# Mutating a minibinder against a Tenacibaculum thioredoxin

The target is a thiol-disulfide isomerase or thioredoxin from Tenacibaculum.

Target sequence: MKRILVFTALLTVSSLLKAQTVVYTSNGNEMMSELSFKKERDIIKKKFSKIFKKEMFVGTKIKKIERRNDSIIHFISFDVKDKKSKKSKMESLLGKEFPNFKFKDITGKEISLESLKGKPTLINFWFTKCPPCIDEMPHLNKLKKKYNNSMNFISMTYENKDAVNKFLSKKEFNFKHIVDVKEFTDKLEIESFPLNVFLDENLKIKVLESGLPYQRVNGKMVIKSADSFEDIIKTLNIK

Starting binder: MKFSFHSDSNNPKKIKKEIKILFKELKKVLPEEEVNEYEKKFKESGLKSPGELKSWLPWLARLYIVASS

Every structure and binding effect here is a computed prediction, not a measurement.

## Asp8→Asn + Leu63→Tyr

The binder's Asp8 hydrogen-bonds through its backbone to the target's similarly charged Asp82, while Leu63 rests against the target's Tyr214 and Met221. Is this variant's predicted binding stronger or weaker?

Weaker, so the starting design stays. Asn8 adds hydrogen bonds and Tyr63 keeps leucine's partners, which leaves the loss unexplained by their contacts.

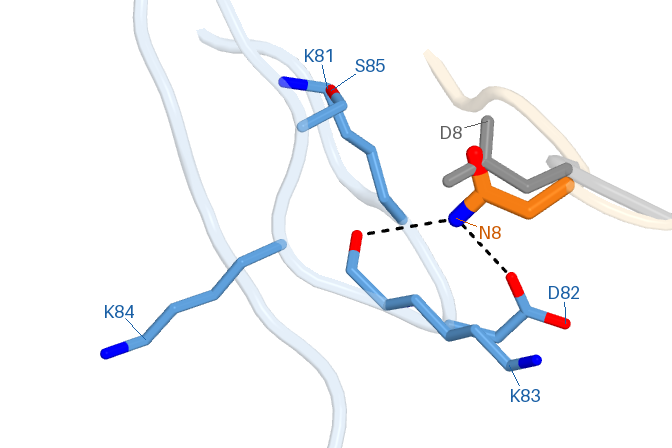
Asp8→Asn near the target's Asp82 and Lys83, with the old side chain gray, the new one orange and target residues blue. Here and below, any dashes link polar atoms that lie close in one sampled model; some don't hold up in repeat predictions, and the text doesn't count them.

## Phe5→Met + Glu25→Gln

Phe5, on the binder's strand, meets the target's Phe48, Phe52, Met56 and Val80; Glu25, on the first helix, touches its Ile51. Does the modelled variant gain or lose affinity?

Neither, and it is set aside. Met5 keeps only Phe52 and Val80, and Gln25 still touches Ile51. A flexible hydrophobic side chain may substitute adequately for the ring.

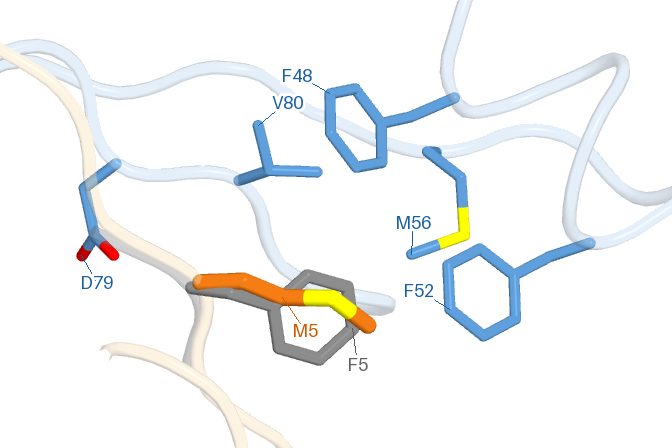
Phe5→Met beside the target's Phe48, Phe52, Met56 and Val80.

## Leu22→Ile + Arg62→Ile

Leu22, on the first helix, contacts the target's Phe52; Arg62, on the third, grazes its Ser210 to Leu212. Would we expect this variant to bind less well than the best design so far?

Yes, weaker binding is expected. Ile22 retains Phe52 and Ile62 finds no lasting partner. The binder's Phe3 also leaves the target's Phe48 and Val80, suggesting disturbed hydrophobic packing.

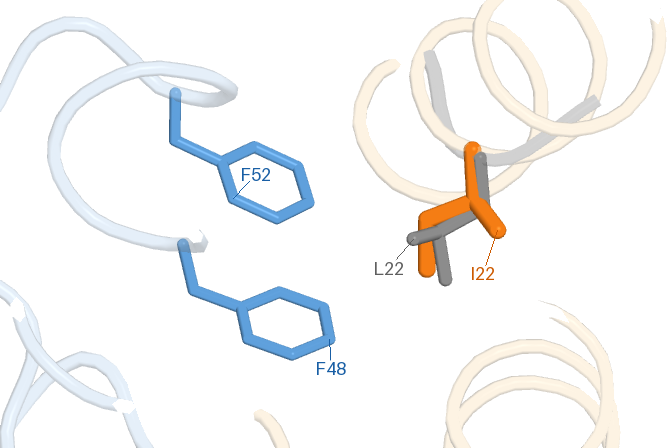
Leu22→Ile with the target's Phe48 and Phe52.

## Asp8→Ser + Leu22→Met

Loop residue Asp8 sits by the target's Asp82 and Lys83, and Leu22 by its Phe52. Does predicted binding survive these mutations intact?

Yes, and it improves, making this the best design so far. Ser8 replaces charge repulsion with a further hydrogen bond to Asp82, while the longer Met22 reaches Phe48 as well as Phe52. Either could account for the gain.

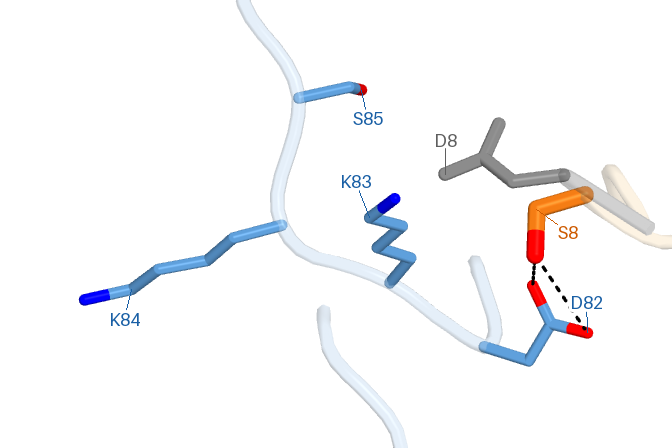
Asp8→Ser beside the target's Asp82 and Lys83.

## Ser4→Val + Leu63→Met

Ser4 pairs its backbone with the target's Phe78 and Val80 and hydrogen-bonds to Asp79; Leu63 meets the target's Tyr214 and Met221. Do these mutations compromise modelled binding?

Yes, severely. Met63 keeps both partners, but Val4 loses the bonds to Phe78 and Asp79. Frayed strand pairing is a plausible cause, though Met63 may contribute.

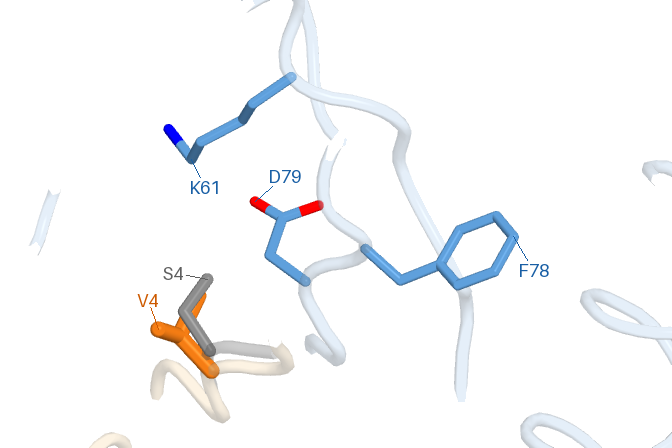
Ser4→Val near the target's Lys61, Phe78 and Asp79.

## Lys2→Asn + Leu47→Met

Lys2 forms a salt bridge with the target's Glu209 but lies near its positive Lys63. Loop residue Leu47 touches the target's Phe127 and Lys129. With both replaced, is binding predicted to drop?

No, it is predicted to stay level, and neither mutation is kept. Asn2 sheds both attraction and repulsion, which may cancel, while Met47 retains Phe127.

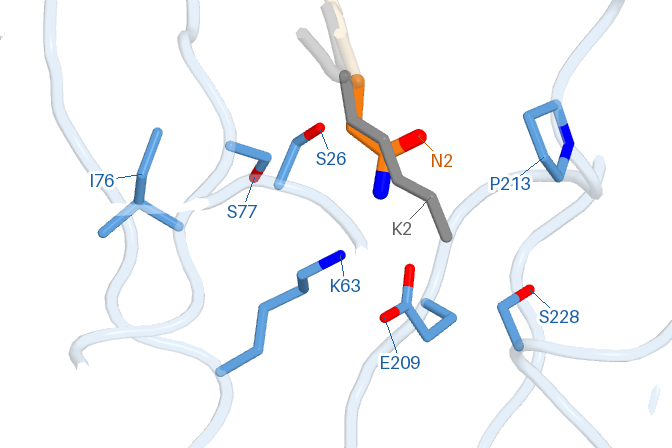
Lys2→Asn with the target's Ser26, Lys63 and Glu209.

## Glu34→Asp + Tyr64→Gly

Glu34, on the second helix, forms a salt bridge with the target's Arg216; Tyr64, on the third, covers its Ile51. Which word fits the computed binding, stronger or weaker?

Weaker, by a wide margin. Asp34 switches to the target's Lys220, and Gly64 makes no stable contact. Glycine removes a large hydrophobic surface and tends to destabilize helices, making it the likelier cause.

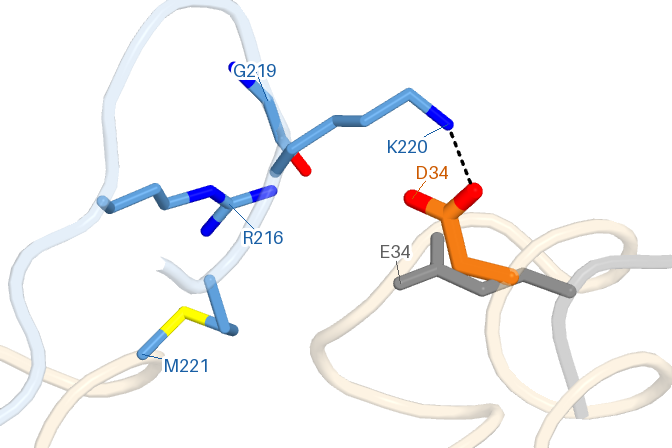
Glu34→Asp among the target's Arg216, Lys220 and Met221.

## Ser8→Ile + Glu34→Tyr

Ser8 hydrogen-bonds to the target's Asp82, and Glu34 pairs with its Arg216. Is affinity predicted to be gained or lost?

Neither, so the best design so far stands. Ile8 only brushes Asp82, while Tyr34 lies against the target's Lys220 and Met221 and bonds to the latter's backbone. These contacts may offset the losses; the Arg216 salt bridge seems replaceable.

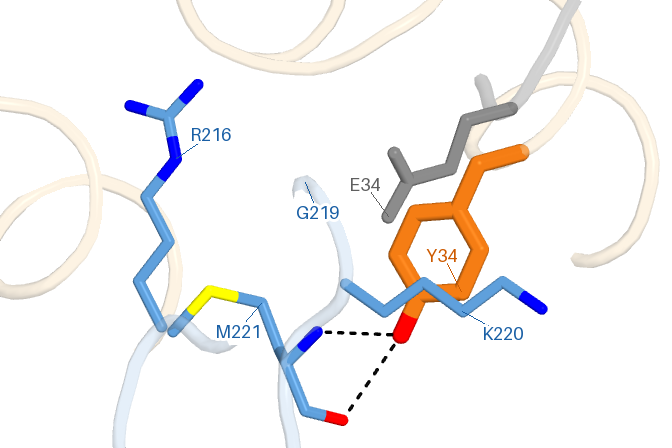
Glu34→Tyr among the target's Arg216, Lys220 and Met221.

## Lys2→Glu + Phe3→Met

Lys2 lies between the target's Lys63 and Glu209, and strand residue Phe3 contacts its Ile44, Phe48 and Val80. Should we anticipate poorer binding?

No, better binding is predicted, and both mutations carry forward. Glu2 accepts Glu209 as a like-charged neighbor but forms a salt bridge with Lys63 and a backbone hydrogen bond to the target's Ser26. Met3 adds Phe78 to the ring's former partners. Both plausibly secure this end of the strand.

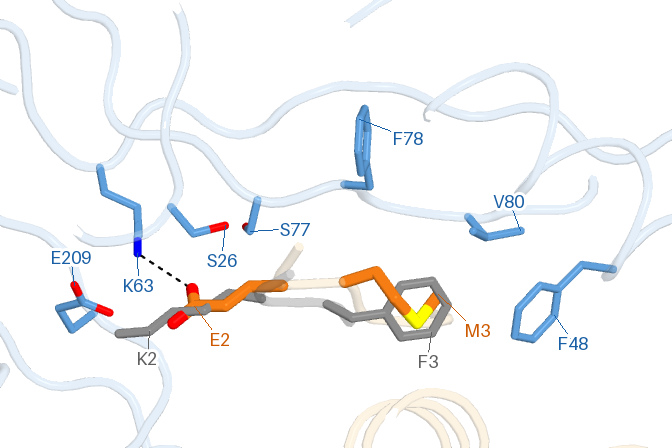
Lys2→Glu + Phe3→Met with the target's Ser26, Phe48, Lys63, Phe78 and Glu209.

## Met1→Leu + Leu63→Asn

Terminal Met1 nestles among the target's Ser26, Met32, Ile76 and Phe78, while Leu63 meets its Tyr214 and Met221. Does modelled binding come through intact?

No, it weakens sharply. Leu1 keeps only Phe78, and polar Asn63 only Met221. Reduced hydrophobic contact at either site could be responsible.

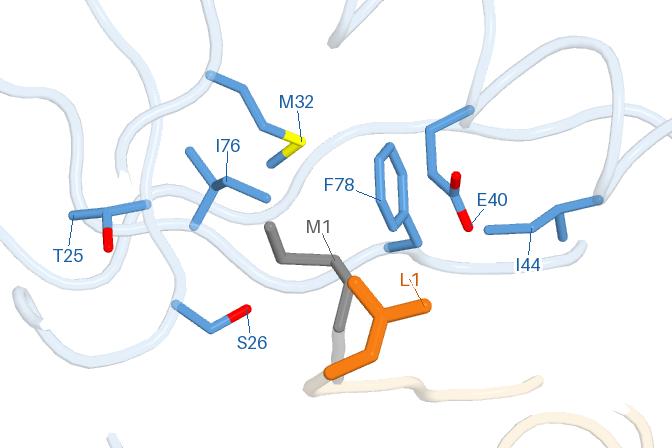
Met1→Leu among the target's Ser26, Met32, Ile76 and Phe78.

## Arg62→Lys + Ile65→Val

On the third helix, Arg62 skims the target's Pro132 and Ser210, and Ile65 touches its Phe48. Is predicted binding compromised?

No, it matches the best design so far, which stays. Lys62 gains a hydrogen bond to Ser210, perhaps balancing the shorter Val65's loss of Phe48.

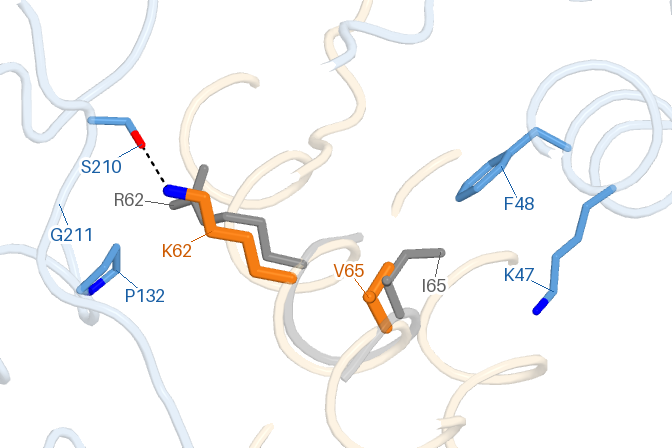
Arg62→Lys + Ile65→Val near the target's Phe48, Pro132 and Ser210.

## Met3→Phe + Ser8→Pro

Met3 contacts the target's Ile44, Phe48, Phe78 and Val80, and Ser8 hydrogen-bonds to its Asp82. Suppose both change: is binding predicted to fall?

Yes, it is. Phe3 misses Phe48 and Val80, and Pro8 touches Asp82 without hydrogen-bonding. Methionine may fit this patch better, but the accompanying proline prevents a clean comparison.

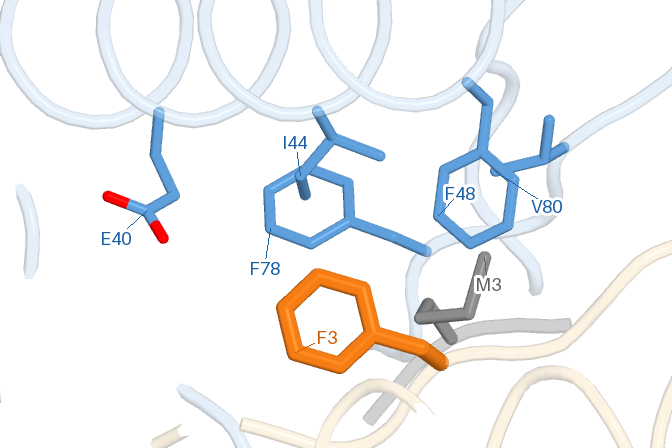
Met3→Phe with the target's Ile44, Phe48, Phe78 and Val80.

## His6→Ile + Ser8→Glu

Strand residue His6 hydrogen-bonds to the target's Asp79 and Ser192, and Ser8 to its Asp82. Stronger or weaker predicted binding?

Weaker. Ile6 preserves backbone pairing but cannot make histidine's side-chain bonds, and Glu8 returns a negative charge to Asp82's vicinity. Both probably suit this polar surface less well.

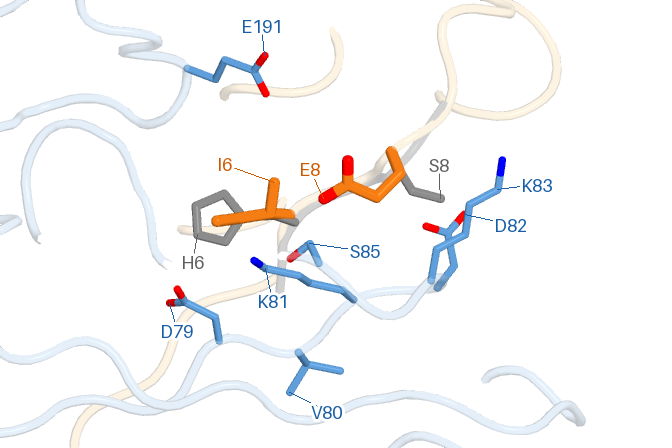
His6→Ile + Ser8→Glu along the target's Asp79, Lys81, Asp82 and Lys83.

## Ser45→Ala + Ile65→Val

Ser45, on the second helix, makes a backbone hydrogen bond to the target's Lys129, and Ile65 meets its Phe48. Does the variant gain or lose computed affinity?

It loses affinity. Ala45 touches Lys129 without the bond, while Val65 retains Phe48 this time. Valine's earlier tolerance points toward Ala45, although Lys62 may have masked a cost then.

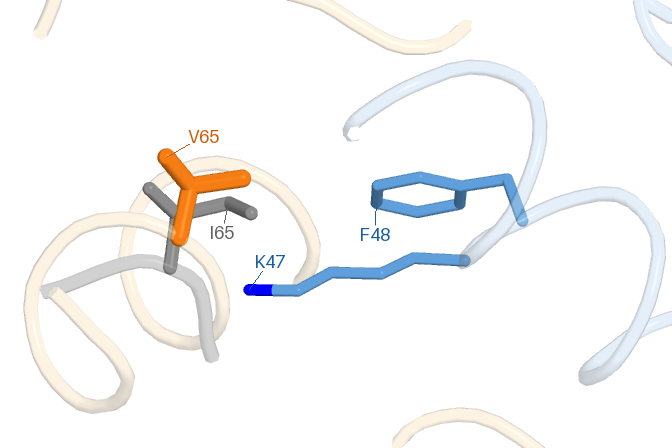
Ile65→Val beside the target's Lys47 and Phe48.

## Ser4→Asn + Leu63→Trp

Ser4 pairs with the backbone of the target's Phe78 and Val80, and Leu63 lies against its Tyr214 and Met221. Would we expect weaker binding than with the best design so far?

Yes, weaker binding is expected. Both new residues keep those contacts, but the binder's Trp59 loses its hold on Tyr214. Bulky Trp63 may crowd that neighbor.

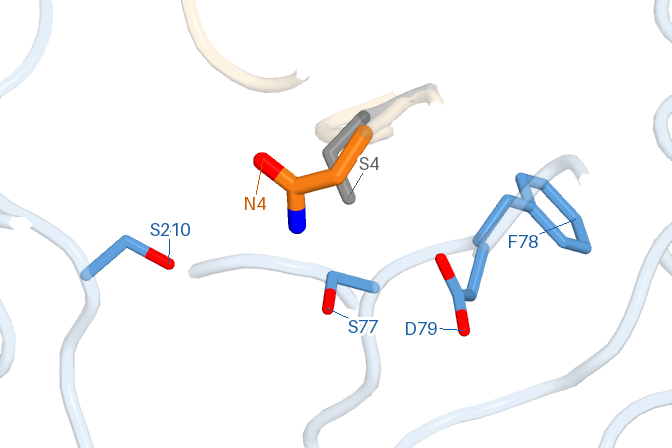
Ser4→Asn near the target's Ser77, Phe78 and Asp79.

## What this target asks of a binder

The overall best design combines Lys2→Glu + Phe3→Met + Asp8→Ser + Leu22→Met and is predicted to bind far better than the start.

Final binder: MEMSFHSSSNNPKKIKKEIKIMFKELKKVLPEEEVNEYEKKFKESGLKSPGELKSWLPWLARLYIVASS

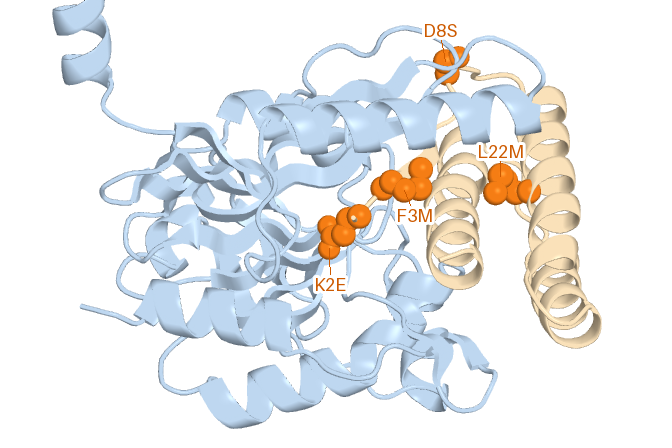
The final complex, with the target pale blue, the binder pale orange and the mutated side chains as orange spheres.

The predictions favor a binder strand paired with the target's Phe78 and Val80, with Ser4 small and His6 available for hydrogen bonds. They favor Glu2 facing the target's Lys63, and a small, neutral Ser8 beside its Asp82. Flexible methionines at binder positions 1, 3 and 22, together with Phe5, cover the hydrophobic surface around the target's Phe48, Phe52 and Phe78.

On the third helix, the favored design keeps Tyr64 against the target's Ile51, and Trp59 and Leu63 against its Tyr214. Every variant replacing Leu63 has weaker predicted binding, while binder positions 34 and 47 appear more forgiving.

The predictions argue against glycine at 64, valine at 4, proline or negative charge at 8, and giving up the hydrogen bonds of His6 or Ser45. Because all mutations come in pairs, these individual preferences remain inferences.